# Side-chain edits in a minibinder against a Paracoccaceae DUF3572 protein

The starting design was a 90-residue, three-helix minibinder that lay with its second and third helices against a DUF3572 family protein from Paracoccaceae. Every structure and binding effect described here came from a prediction model, and none was measured in the laboratory.

Target sequence, possibly one domain of the protein: MKNPGKPPVYGREAAETLGAQALEWLAGDPERLTGFLGASGLSPRELMTRASDPAILGAILDHLMTSDDLVMAFCDAMGLSYLAPQAARAVLPGGETWHWT

Starting binder sequence: DEEIKKKIKKFLARMRKEFAELVEEALEGQSDDDDDFDEFIAEAMEIFERKFEEFEREFEKKSPKRLHLEILILRILYRLFKFFVFQYRR

Predicted structure:
């Protein structure tokens, strides 16, 4: 059992890799991939063109984290801490936490 | 080091072959006058070929972490293409 009290720390390349793993995982299930396309509004051409774009990989992780069942299934399949998607998301474009001050 | 390079070359050769077979299968099941589908196939082939050439040219210079990511991207493109051909054509 991984130590659940410590979130993993991601550098930019590792975060991109996690996002890519998530996209590959989604792409292996037509219903899951269709769900992402619908939620994101991306066309097939756009996703194919931008599959390596860190902003797209971040959006993949955002999509996973909209559903506890979805993100847990991904983490279980990959043997990852359930904290890994949010840790990776934080270092990808478009994932900055916004604070009202 | 040399063993990793050999495995990567085998992976690239396999991916090129599998992608080519998928493209052939996609075109065999389609009318020759479907311009929109043909354009999508041409765009996908261009994306794949650019990534293959880039990877083949530079993989010896890249870190193991970067190589892992590049391998994933190639597999993603294959899966996306397969999904879109199967879903788009049906």

Binder helix 3 supplied most of the interface. Its Leu69, Leu72 and Ile76 followed the target helix running from Glu16 to Glu24, while its Arg75 and Arg79 formed salt bridges with target Glu24. Further along, binder Leu80, Phe83 and Phe84 covered a nonpolar patch that included target Leu33, Leu37, Leu47 and Met48. From helix 2, Glu43 paired with target Arg45, and Lys51 hydrogen-bonded to target Ser52.

Each candidate carried several edits to the incumbent, the best binder up to that point, and was compared with it.

## Helix 3 and its contacts with the target

Candidate 1 combined I73S, I76V and R79H, and predicted binding was essentially unchanged. Binder Ser73 replaced packing against target Ser52 with a hydrogen bond, and Val76 still reached target Ala20, Leu23 and Glu24. His79 exchanged the salt bridge to target Glu24 for a hydrogen bond. Each residue kept a partner, which may explain the tolerance. The starting design remained the incumbent.

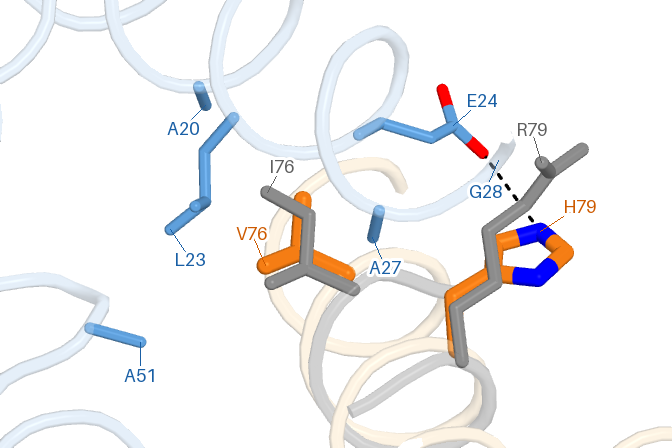
I76V and R79H near target Ala20, Leu23, Glu24 and Ala27, with old side chains in gray, new ones in orange and target residues in blue. These views use one predicted model apiece and draw its polar contacts as dashes; only those that persist from model to model count as bonds in the text.

With F40E, L80A and F84H, candidate 2 suffered a large predicted loss. Binder Glu40 gained a salt bridge to target Arg45, but Ala80 only grazed the surface that leucine had covered. His84 kept target Pro44 and gave up Leu37 and Met48. The new charge pair probably could not repay so much lost hydrophobic burial.

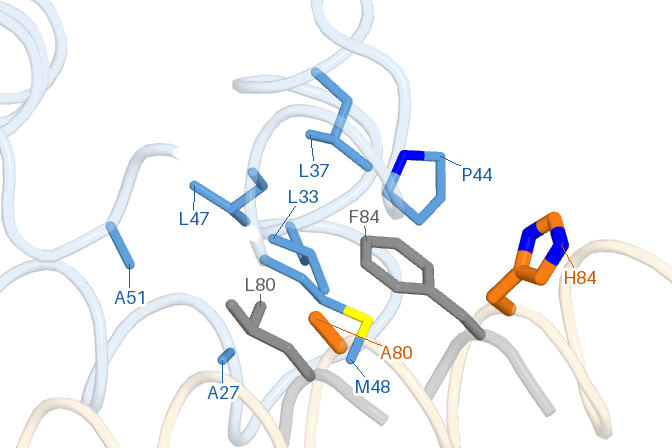
L80A and F84H beside target Leu33, Leu37, Pro44, Leu47 and Met48.

D36L, I76M and L77F left candidate 3 level with the incumbent in predicted binding. Binder position 36 had no lasting target contact with either side chain. Met76 reached target Ala51 in place of Glu24, and Phe77 added target Ala51 and Ser52 to its Met48 contact. The wider reach brought no net benefit, and the edits were not kept.

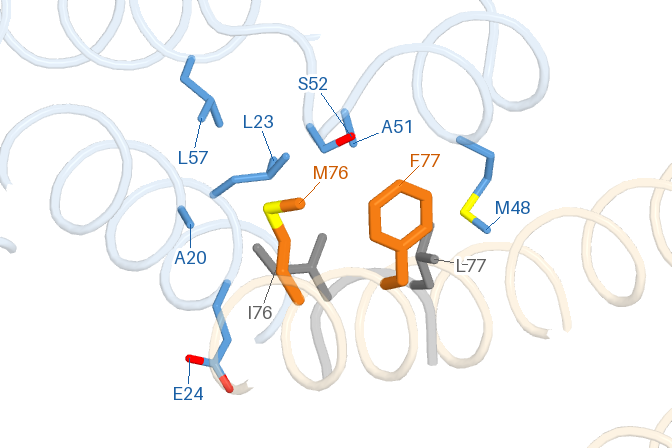
I76M and L77F among target Ala20, Leu23, Met48, Ala51 and Ser52.

Candidate 4, carrying A44K, L72R and L77F, gave a large predicted loss. No reliable binding arrangement emerged, so its contacts could not be read. Binder Leu72 had rested on target Ala20 and Gln21, and Ala44 had lain at the edge of target Met48. Since L77F had been tolerated in candidate 3, the long, charged side chains introduced at these two sites were the likelier cause.

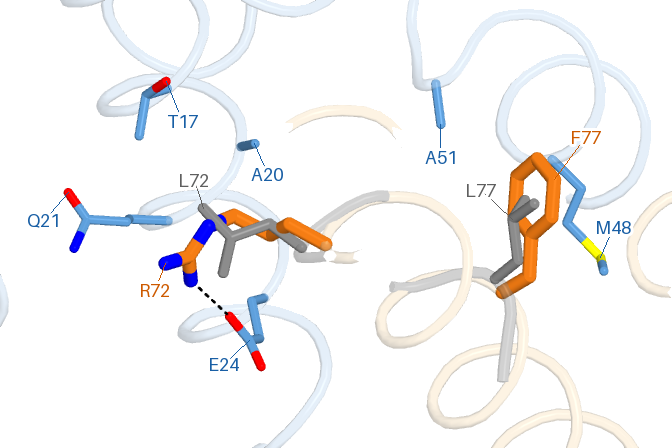
L72R and L77F with target Ala20, Gln21, Glu24 and Met48.

A predicted loss followed L69A, L77W and F81M in candidate 5. Binder Ala69 no longer touched target Glu16, and Trp77, despite its size, made only marginal contact with target Met48. Met81 preserved the Met48 contact that phenylalanine had made. Thinner packing at two sites was a plausible explanation.

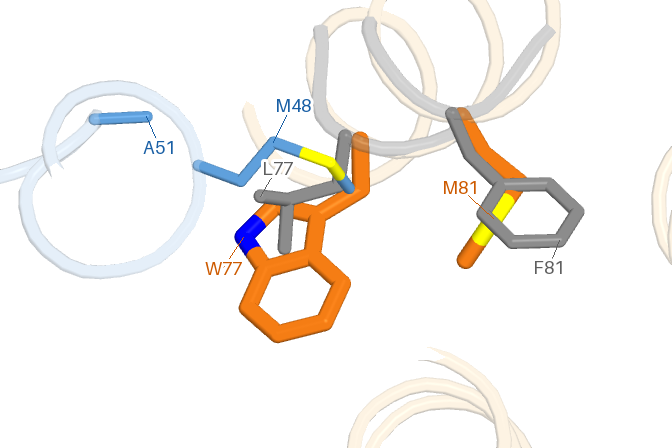
L77W and F81M next to target Met48 and Ala51.

In candidate 6, I47T, L69N and L80F produced a large predicted loss, and the binder could not be placed with confidence. Polar groups had replaced binder Ile47, near target Met48 and Thr49, and Leu69, on target Glu16. A rigid ring had also replaced the leucine facing target Leu33, Leu47 and Met48. Either reduced nonpolar contact or crowding could have contributed.

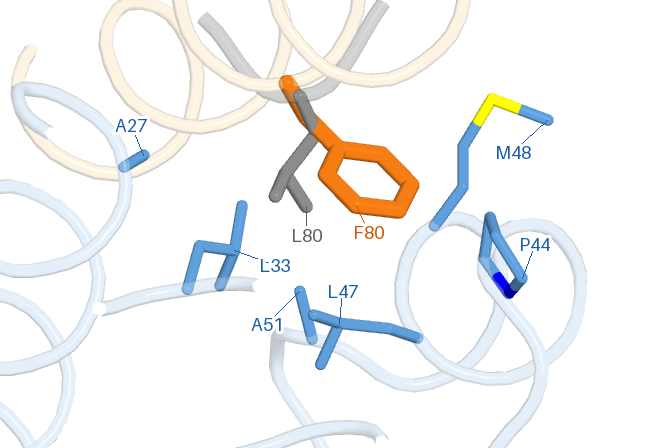
L80F facing target Leu33, Pro44, Leu47 and Met48.

## Helix 2 and the surface around target Met48

The edits E39L, I47L and K51R brought candidate 7 a large predicted loss, with no dependable bound structure. In the incumbent, binder Glu39 and Ile47 had only brushed the target, near Arg45 and Met48 respectively, while Lys51 had hydrogen-bonded to target Ser52. Two of the edits were conservative, and these few contacts did not explain the size of the loss.

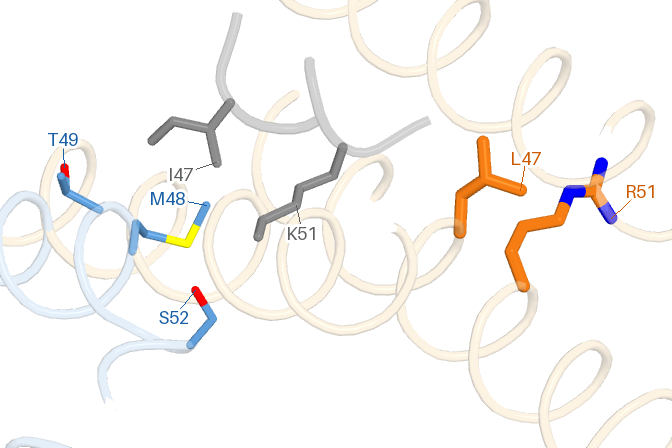
I47L and K51R near target Met48, Thr49 and Ser52, with the candidate laid onto the earlier design's pose.

For candidate 8, I76A, L80S and F84L resulted in a large predicted loss. Its position on the target was unresolved. All three binder side chains had shrunk, along a strip that had stretched from target Ala20 and Leu23 to Leu37 and Met48. Serine also offered a hydroxyl to nonpolar surroundings, so the hydrophobic center was probably undermined.

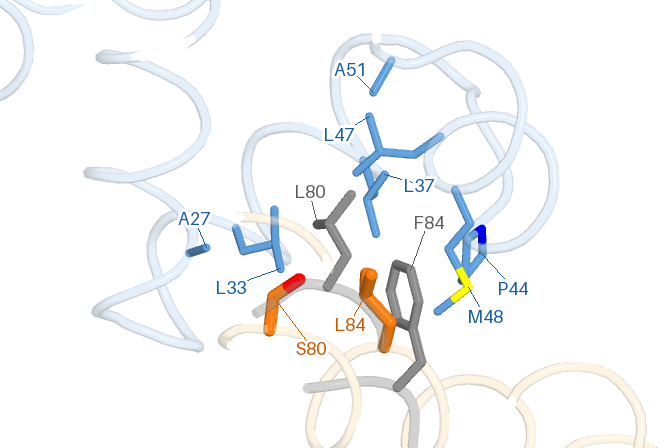
F84L and L80S against target Leu33, Leu37, Leu47 and Met48.

## The nonpolar face of helix 3

Candidate 9 introduced R66F, I76M and F83A and achieved a predicted gain. Flexible binder Met76 retained target Ala20, Leu23 and Glu24 while adding Ala51, and Leu69 and Leu72 both picked up target Thr17. Phe66 gave up the salt bridge to target Glu16, and Ala83 relinquished close packing on target Pro30 and Leu33. Helix 3 may have seated better, but I76M had also appeared in the neutral candidate 3, and no single edit could be credited. This candidate became the incumbent.

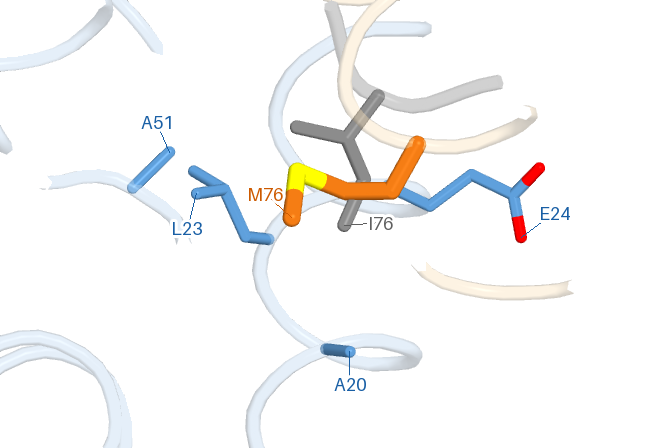
I76M surrounded by target Ala20, Leu23, Glu24 and Ala51.

E39L, L72H and M76Y led to a predicted loss in candidate 10. Binder Tyr76 reached target Leu57 and hydrogen-bonded to the backbone of target Ala51. His72 hydrogen-bonded to target Glu24 but left Thr17 and Ala20. The salt bridges from binder Glu39 to target Arg45 and from binder Arg75 to target Glu24 both disappeared. The new hydrogen bonds apparently did not offset the lost packing and charge pairing.

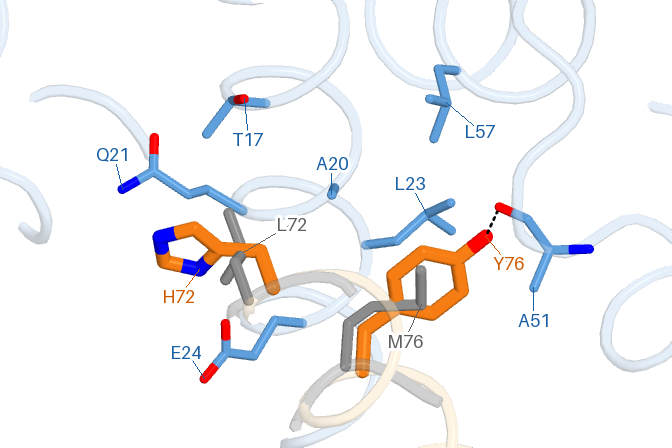
M76Y and L72H near target Thr17, Ala20, Glu24, Ala51 and Leu57.

Candidate 11 joined F48H, L72I and L80I, at a large predicted loss. No trustworthy complex was obtained. Binder Phe48 had lightly touched target Met48, and both leucines had been well packed, Leu80 against target Leu23, Leu33, Leu47 and Met48. Isoleucine has leucine's volume but branches closer to the backbone, so shape may have mattered, as may the more polar histidine.

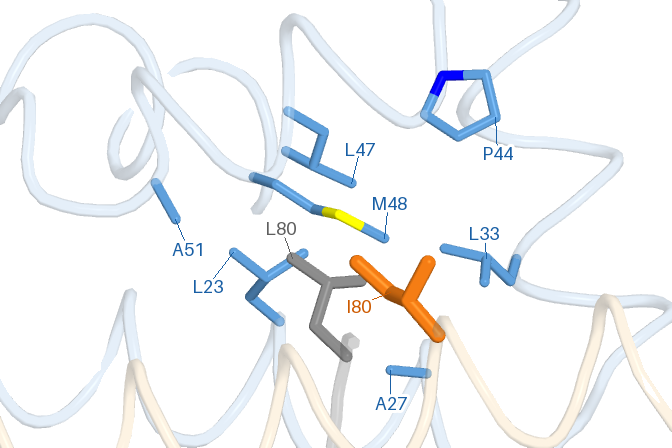
L80I beside target Leu23, Leu33, Leu47 and Met48.

From I73M, L80V and Q87M, candidate 12 obtained a predicted gain. Binder Met73 added target Ala20 to its Ser52 contact, and Met87 packed against target Pro30, which glutamine had only skimmed. Val80 held target Leu23 and Met48 but released Leu33 and Leu47. Meanwhile, binder Phe48 and Leu77 settled onto target Met48, and binder Ala83 onto target Ala27. The smaller valine may have allowed a closer fit, although its effect was not isolated. All three edits passed into the new incumbent.

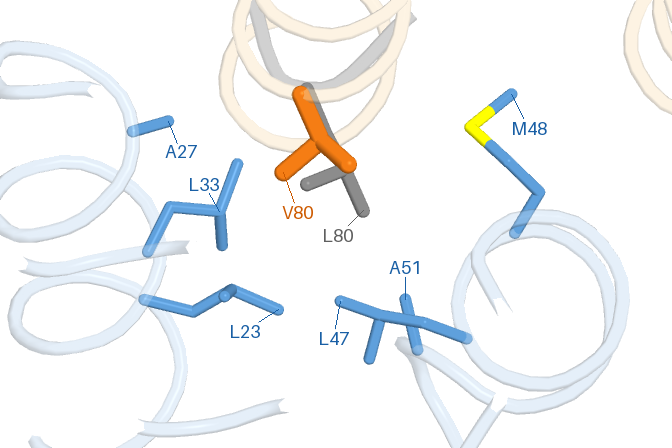
L80V among target Leu23, Ala27, Leu33, Leu47 and Met48.

## Helix 1 and the rim of the interface

Candidate 13 contained R16M, K17Q and Y78F and showed a large predicted loss. None of these binder positions held a stable target contact before or after, although binder Phe48 lost its packing on target Met48. Direct contacts offered little explanation, and an effect on the binder's own fold was possible.

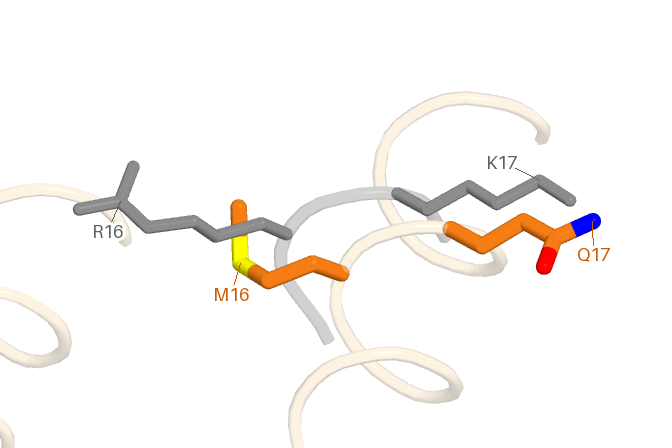
R16M and K17Q, with no target residue close enough to be drawn.

Combining E43V, L69Y and R75N in candidate 14 caused a predicted loss. Binder Val43 still touched target Arg45 but could not pair with its charge, and Tyr69 kept target Glu16 and Thr17 while losing Glu13. Asn75 scarcely reached target Glu24, and binder Arg79 lost its salt bridge there too. Weaker charge pairing on both sides of the interface was a likely contributor.

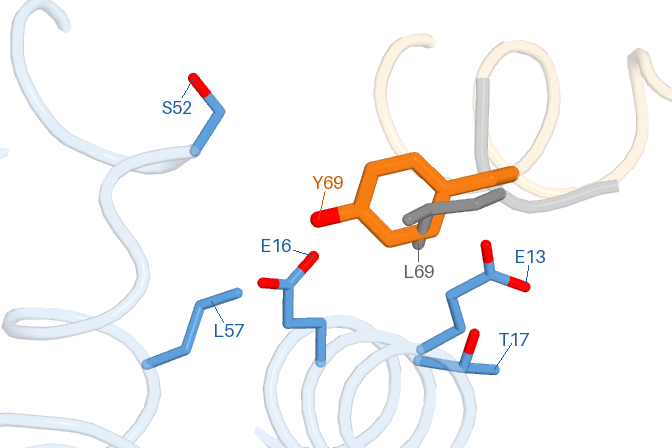
L69Y alongside target Glu13, Glu16 and Thr17.

K7E, A20G and F66R gave candidate 15 a predicted loss. The restored binder Arg66 formed a salt bridge with target Glu13, whereas binder positions 7 and 20 stayed clear of the target. The contacts did not account for the result, though glycine may have destabilized helix 1.

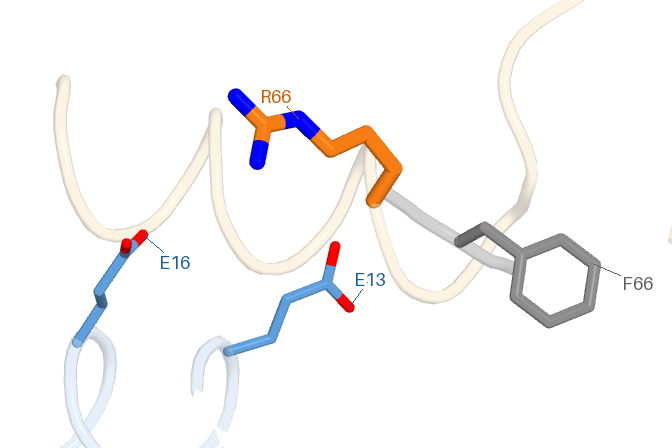
F66R near target Glu13 and Glu16.

Candidate 16 brought together R16M, K17Q and A20G, and the predicted loss was large. Helix 1, previously away from the interface, now met the target: binder Met16 packed on target Thr49, Ala51 and Ser52, with Gln17 and Gly20 making glancing contacts. Binder Phe40 lost target Pro44 and Met48, and binder Glu43 no longer packed on target Arg45. This suggested a less favorable arrangement in which helix 1 partly displaced helix 2.

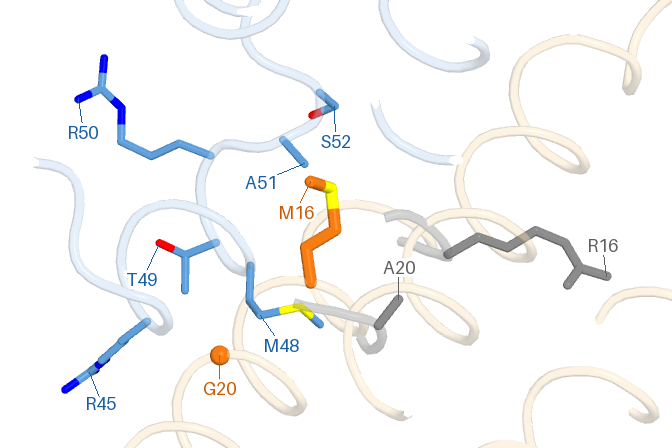
R16M and A20G near target Arg45, Met48, Thr49, Ala51 and Ser52, with the old binder laid onto the new pose.

A large predicted loss accompanied R16M, E24L and L67A in candidate 17. The edited binder sites remained out of steady contact with the target, while binder Phe86 slipped off target Pro30. All three candidates bearing R16M had now fared badly, which suggested a structural role for binder Arg16, although that edit was never tested alone.

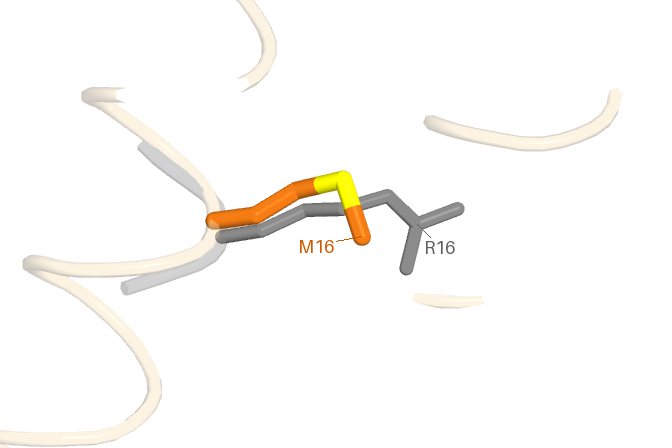
R16M, with no target residue near enough to be shown.

With E43K, R79Q and M87I, candidate 18 incurred a large predicted loss. Binder Lys43 lost contact with target Arg45, as might be expected of like charges, and binder Phe40 and Ile47 came away from target Met48. Gln79 packed on target Glu24 and Ala27 without a salt bridge, while Ile87 kept target Pro30. The charge reversal may have loosened helix 2.

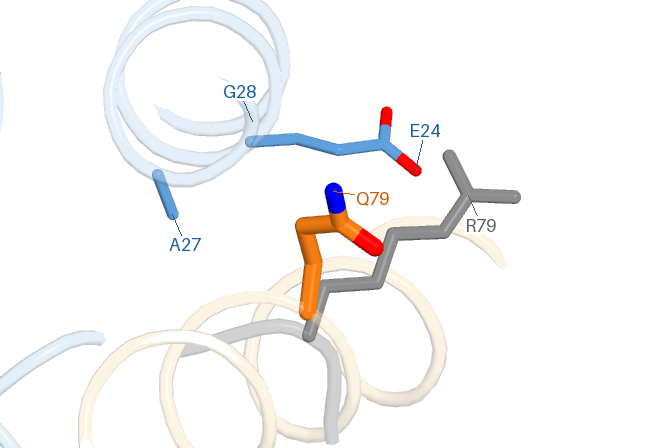
R79Q beside target Glu24, Ala27 and Gly28.

Candidate 19, made with E43A, R79K and M87E, registered a predicted loss. Binder Lys79 preserved the salt bridge to target Glu24, but Ala43 could only pack against target Arg45. Glu87 still touched target Pro30, while binder Phe86 lost that residue and binder Ala83 lost target Ala27. The missing ion pair and the charge placed beside a nonpolar proline were both plausible causes.

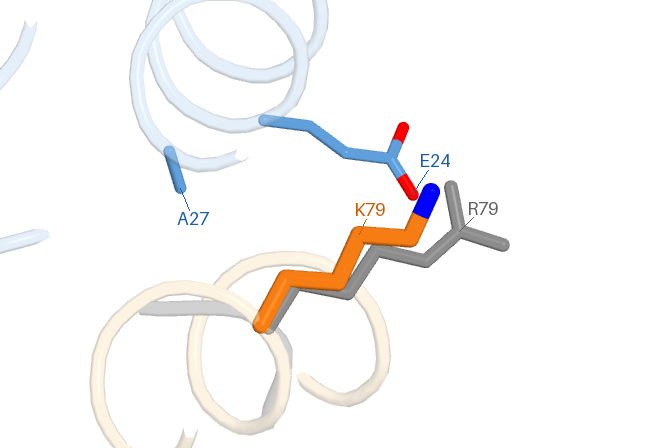
R79K next to target Glu24 and Ala27.

## The interface as a whole

Candidate 12 was the best design overall, carrying R66F, I73M, I76M, L80V, F83A and Q87M. Its interface was modelled with confidence, and it showed a large predicted gain over the starting design.

Final binder sequence: DEEIKKKIKKFLARMRKEFAELVEEALEGQSDDDDDFDEFIAEAMEIFERKFEEFEREFEKKSPKFLHLEILMLRMLYRVFKAFVFMYRR

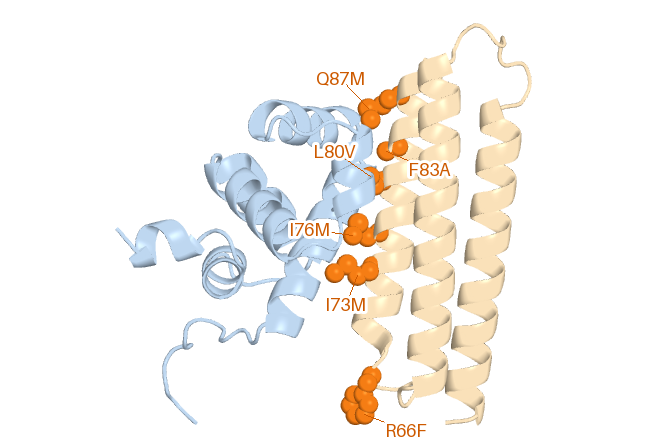
The final complex, with the target in pale blue, the binder in pale orange and side chains that differ from the start as orange spheres.

The predictions favored a continuous nonpolar face on binder helix 3, although grouped edits left each position's preference tentative. Leu69 and Leu72 covered the target helix from Glu13 to Gln21, with flexible methionines at 73 and 76 beside target Ala20, Ala51 and Ser52. Compact Val80 met target Leu23 and Met48, and aromatic Phe84 spanned target Leu33, Leu37, Pro44, Leu47 and Met48. Small Ala83 and nonpolar Met87 suited target Ala27 and Pro30. Target Met48 was the hub, also receiving binder Phe40, Ile47, Phe48, Leu77 and Phe81.

Around this core, the predictions favored glutamate at binder position 43 opposite target Arg45, arginines at 75 and 79 opposite target Glu24, and Lys51 beside target Ser52. They disfavored combinations that replaced Leu69, Leu72 or Phe84, removed the negative charge at 43, or put alanine, serine, phenylalanine or even isoleucine at 80. Added hydrogen bonds or salt bridges did not rescue candidates with poorer packing. The predictions also favored leaving binder helix 1 intact, particularly Arg16 and Ala20, even though they lay away from the target.